Student: The target is a lipoprotein from Pseudomonas: MKRNVLLIAIAFVCLAGCSPTEKDAIEKSQALVKKELKDPKSAKFGYTYFLGSLSSGTGDGYVCGRLSGVGVRETAPRFMRYVSSVSVKENTLVINNIWVEAPDNTSILGTKETIFDRLYWNKYCVDARHPASQSGI

The starting minibinder is: SLEKLKKEAIKSVRWFKRRVETGKMARKEAFEHLKDFIEEAINVYPSEKEYIKELLSFMDKNADNDIMFDLLEELLKQ

Tutor: All structures and binding outcomes here are computational estimates, and none has been measured.

Student: What does E40Q, in the binder's second helix, do?

Tutor: It is expected to reduce affinity sharply. Binder Glu40 forms a salt bridge with target Arg118, whereas the mutant has no reliable docking position. Glutamine is similar in size but neutral, which suggests the charge matters.

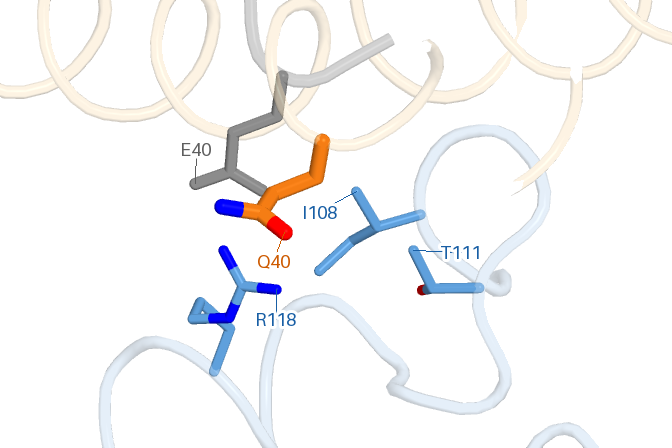
E40Q, with the old side chain gray, the new one orange, and target Ile108, Thr111 and Arg118 blue. Here and below, any dashes link polar atoms that lie close in one sampled model; some don't hold up in repeat predictions, and the text doesn't count them.

Student: And E40V at the same position?

Tutor: This mutant ranks far lower than the start. Short, nonpolar valine cannot pair with target Arg118, and the binder's placement is again uncertain.

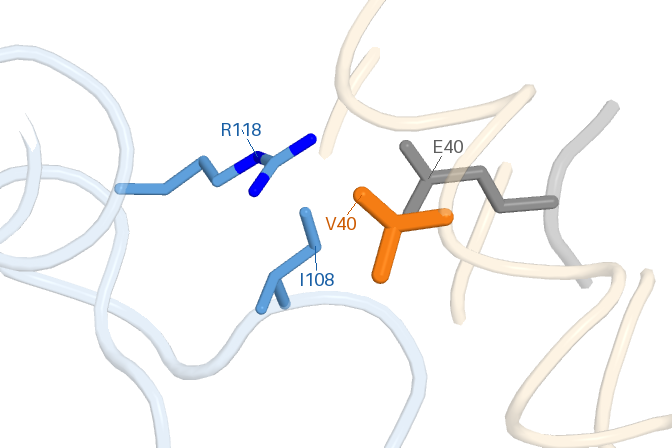
E40V beside target Ile108 and Arg118.

Student: What about F37V, a turn earlier?

Tutor: The calculation strongly disfavors it. Binder Phe37 rests against target Ile108, Ile115 and Arg118, but with valine no convincing complex emerges. The smaller side chain probably cannot span that patch.

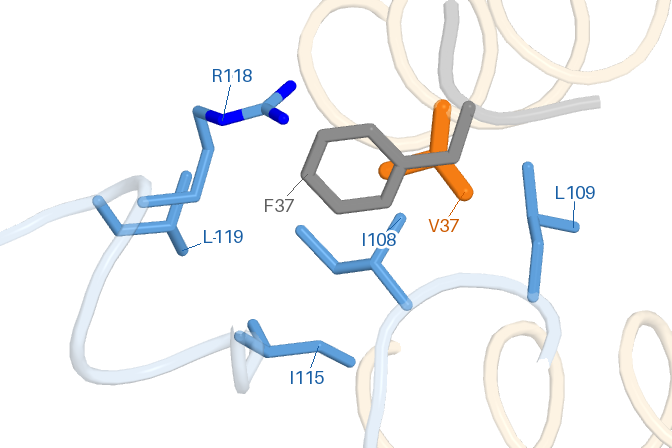
F37V among target Ile108, Ile115, Arg118 and Leu119.

Student: How does Y45H, in the loop after that helix, fare?

Tutor: It ranks lower, so the start remains the running best. Binder Tyr45 lies against target Gly110, which histidine only grazes. Glycine leaves its backbone accessible, and the larger ring may cover it better.

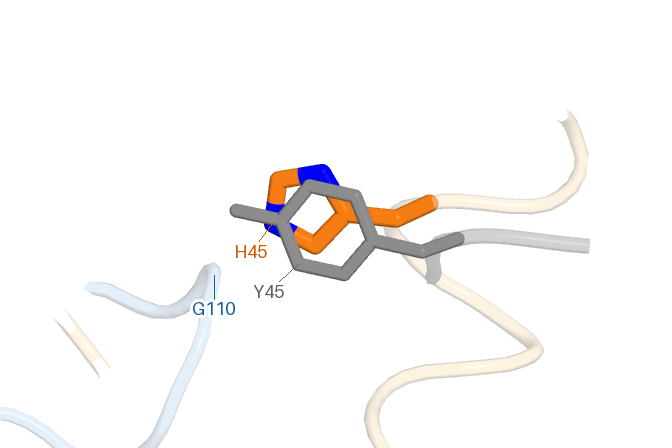
Y45H next to target Gly110.

Student: What happens with L75K, in the fourth helix?

Tutor: It is predicted to improve binding and becomes the running best. Neither leucine nor lysine keeps a lasting contact with the target, so the contacts do not explain the gain.

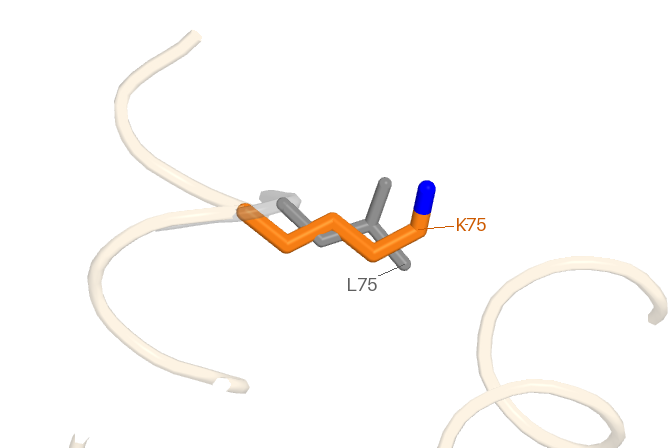
L75K, with no target residue close enough to draw.

Student: Keeping Lys75, what does W15Y do in the first helix?

Tutor: The modelled interface improves, and this edit is carried forward too. Binder Trp15 hydrogen-bonds to the backbone of target Asp104 and lies against that residue, Thr106, Ile115 and Leu119. Tyrosine lacks the hydrogen bond and meets target Asp104, Asn105 and Ile115, while binder Lys11 now reaches target Thr106. The smaller ring may let this helix settle more comfortably against the target loop.

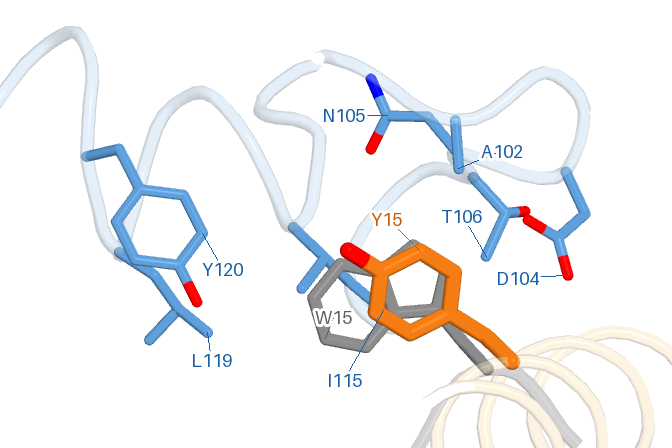
W15Y with target Asp104, Asn105, Thr106, Ile115 and Leu119.

Student: And if that tyrosine changes again, with Y15N?

Tutor: A large loss of affinity is expected. Tyrosine's packing against target Asp104, Asn105 and Ile115 gives way to a complex that cannot be modelled with confidence. Both aromatic residues do much better than small, polar asparagine, so a broad ring seems important.

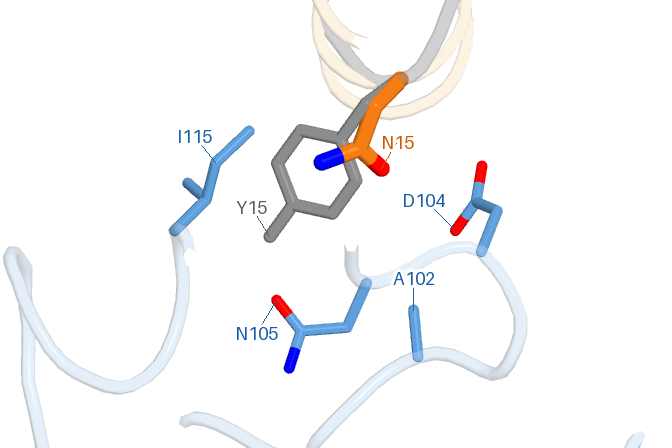
Y15N laid onto the earlier design's pose, near target Ala102, Asp104, Asn105 and Ile115.

Student: What about I38F, in the second helix?

Tutor: It ranks far below the running best. Binder Ile38 only brushes target Leu109. Phenylalanine presses against it, but binder Lys11 loses target Thr106 and binder Tyr15 loses target Asn105. The added bulk may shift the first helix relative to the loop, gaining a local contact at the expense of others.

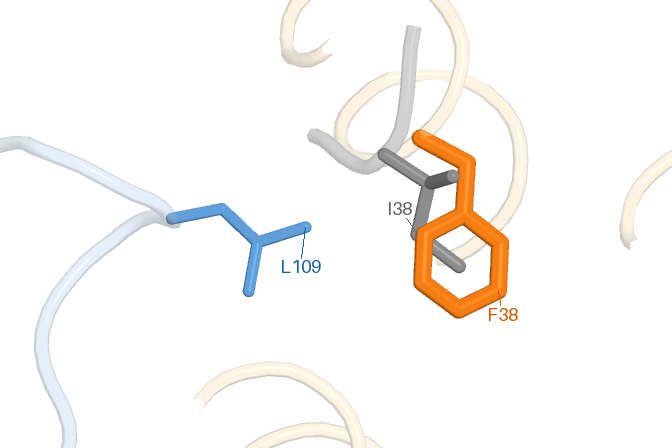
I38F beside target Leu109.

Student: How does S12V, in the first helix, compare?

Tutor: The ranking is about the same, and serine stays. Binder Ser12 lightly touches target Thr106, Ser107, Leu109 and Ile115. Valine settles against Ile115, while binder Glu8 loses its packing with target Leu109, so the changes may cancel.

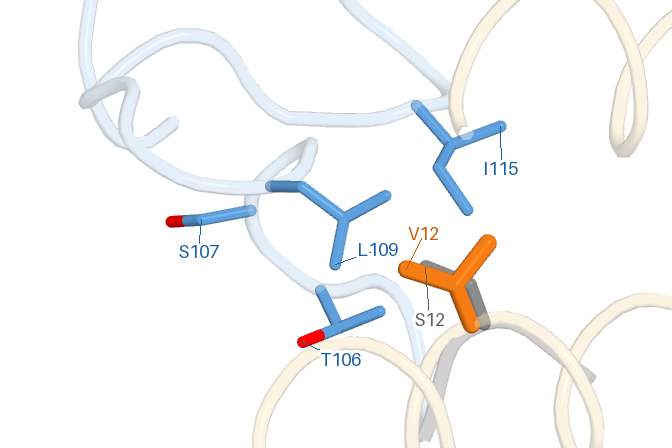
S12V among target Thr106, Ser107, Leu109 and Ile115.

Student: And A41L, in the second helix?

Tutor: It is predicted to impair binding severely. The methyl group of binder Ala41 sits against target Leu109, and the leucine mutant finds no dependable fit. There is probably too little room for a larger side chain.

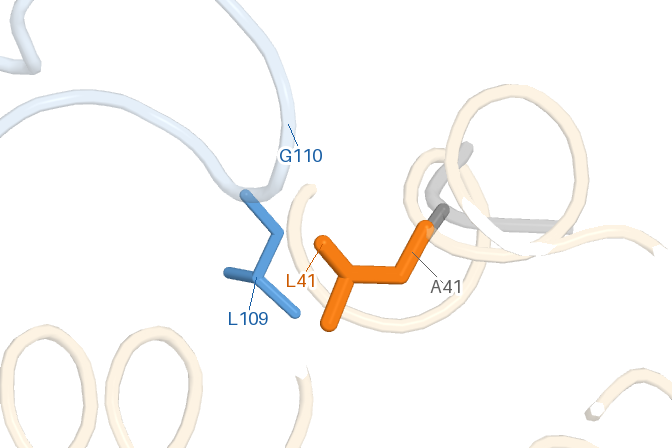
A41L laid onto the earlier design's pose, near target Leu109 and Gly110.

Student: What does L76I do in the fourth helix?

Tutor: Predicted binding is essentially unchanged, and the edit is not kept. Neither of these similar side chains steadily engages the target.

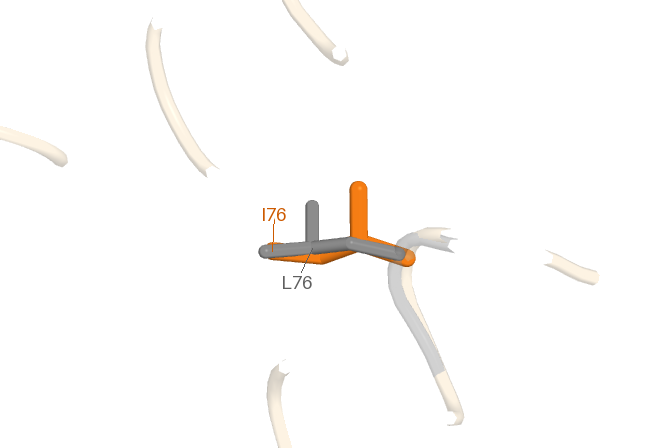
L76I, with no target residue near enough to show.

Student: What about R18E, in the first helix?

Tutor: The modelled interface deteriorates. Binder Arg18 lies against target Asp104 and forms a salt bridge with it, whereas glutamate pairs with target Arg73. Binder Tyr15 trades target Asp104 and Asn105 for Thr106, which binder Lys11 loses. Repulsion from Asp104 plausibly disturbs this patch more than the new bridge can offset.

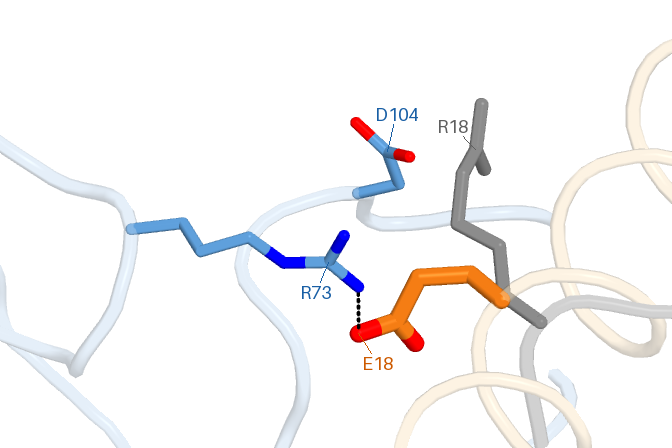
R18E with target Arg73 and Asp104.

Student: Back in the second helix, how does E40D fare?

Tutor: It is disfavored by the calculation, although aspartate keeps the salt bridge to target Arg118. Its shorter reach may make that pairing less comfortable. Together with the larger losses for glutamine and valine, this suggests that charge matters most and length also counts.

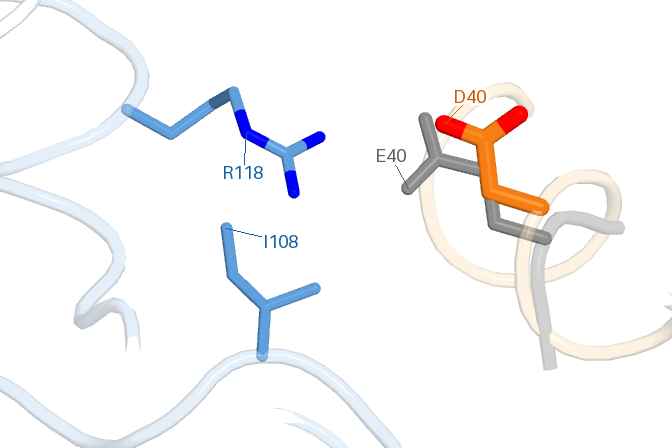
E40D beside target Ile108 and Arg118.

Student: And S47K, in the loop that follows?

Tutor: It ranks about level with the running best, which stands. Neither serine nor the longer, positive lysine holds a contact with the target.

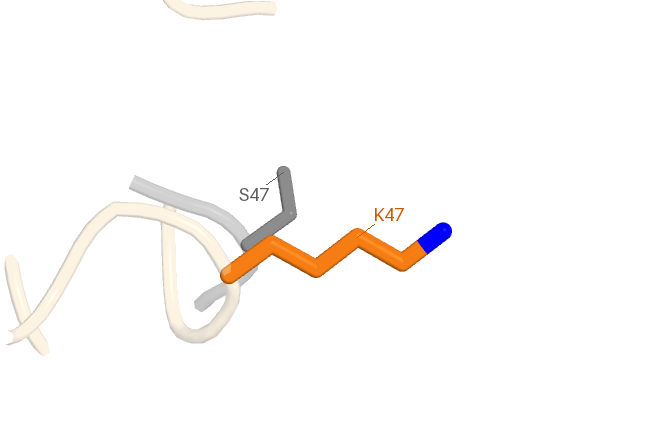
S47K, with no target residue within drawing range.

Student: What happens with F31H, in the second helix?

Tutor: The calculation has no clear preference, so phenylalanine stays. Although this helix carries much of the interface, neither ring at this position consistently meets the target.

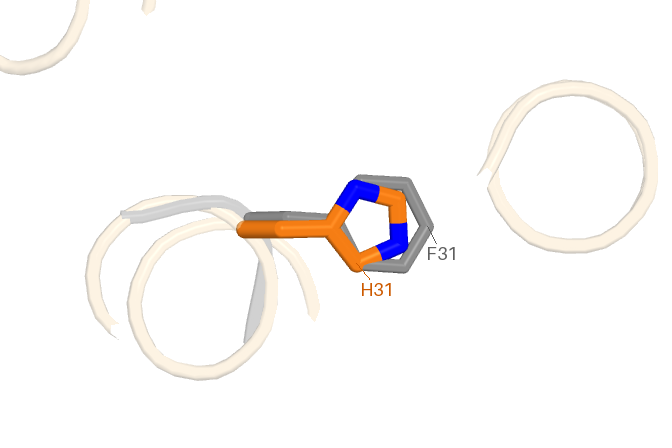
F31H, with no target residue close enough to appear.

Student: What about S12G, back in the first helix?

Tutor: It is expected to reduce affinity greatly. Serine's light contacts with target Thr106, Ser107, Leu109 and Ile115 disappear. Since valine is tolerated, the hydroxyl seems dispensable. Glycine may instead leave a gap or make the helix too flexible.

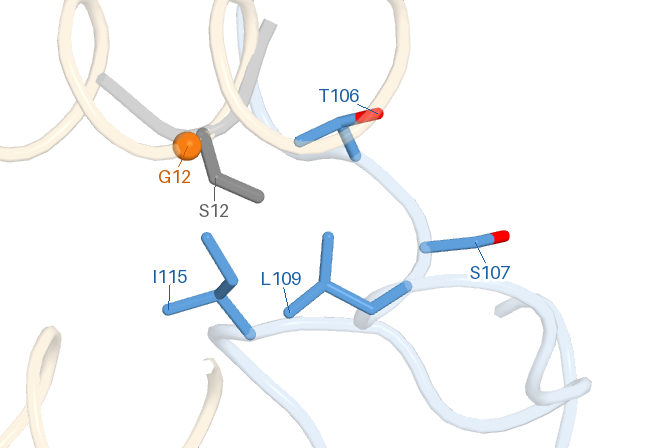
S12G among target Thr106, Ser107, Leu109 and Ile115.

Student: And V44Y, at the end of the second helix?

Tutor: Expected affinity stays about the same, and valine is retained. Binder Val44 rests on target Gly110. Tyrosine reaches target Thr111 as well, but the wider contact brings no evident benefit.

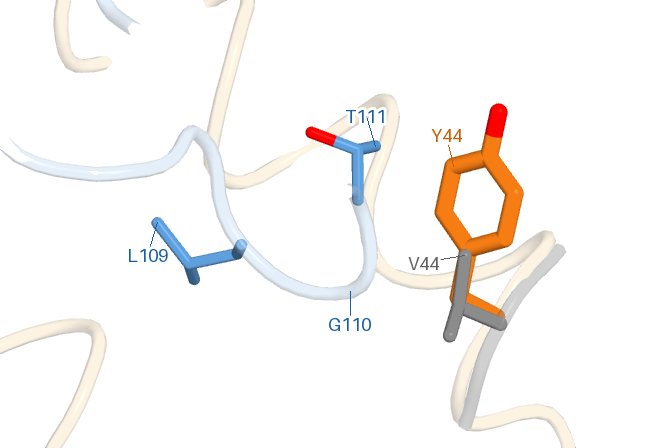
V44Y near target Leu109, Gly110 and Thr111.

Student: Which design is best overall?

Tutor: The W15Y/L75K mutant, which ranks far higher than the start and has a confidently predicted interface: SLEKLKKEAIKSVRYFKRRVETGKMARKEAFEHLKDFIEEAINVYPSEKEYIKELLSFMDKNADNDIMFDLLEEKLKQ

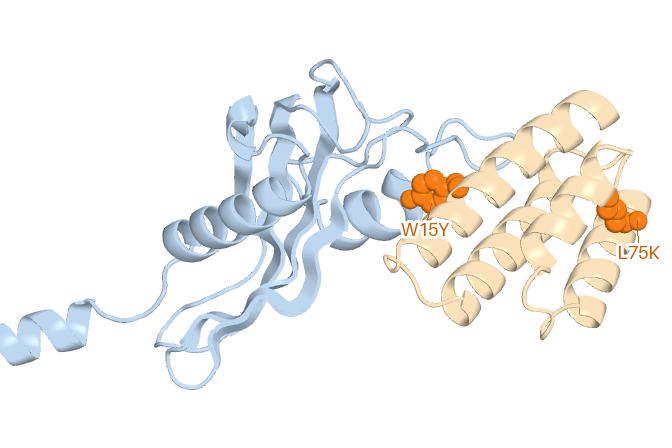
The whole final complex, with the target pale blue, the binder pale orange and the W15Y/L75K side chains as orange spheres.

Student: So what does this target want from a binder?

Tutor: The predictions favor two helices covering the target's loop from Asp104 to Gly110 and its helical Ile115 and Leu119. They favor aromatic rings at binder positions 15 and 37, with tyrosine ahead of tryptophan at 15, and binder Tyr45 over target Gly110. Charges should complement the target, with binder Arg18 facing Asp104 and binder Glu40, in preference to aspartate, facing Arg118. Binder Glu8, Lys11, Phe16, Lys24 and His33 also make contacts, though no mutant tests them, and Lys75 is favored without a steady contact.

Binder position 12 accepts serine or valine, and position 44 valine or tyrosine. The predictions argue against glycine at 12, extra bulk at 38 or 41 beside target Leu109, small replacements for the rings at 15 and 37, and giving up either the positive charge at 18 or the negative charge at 40.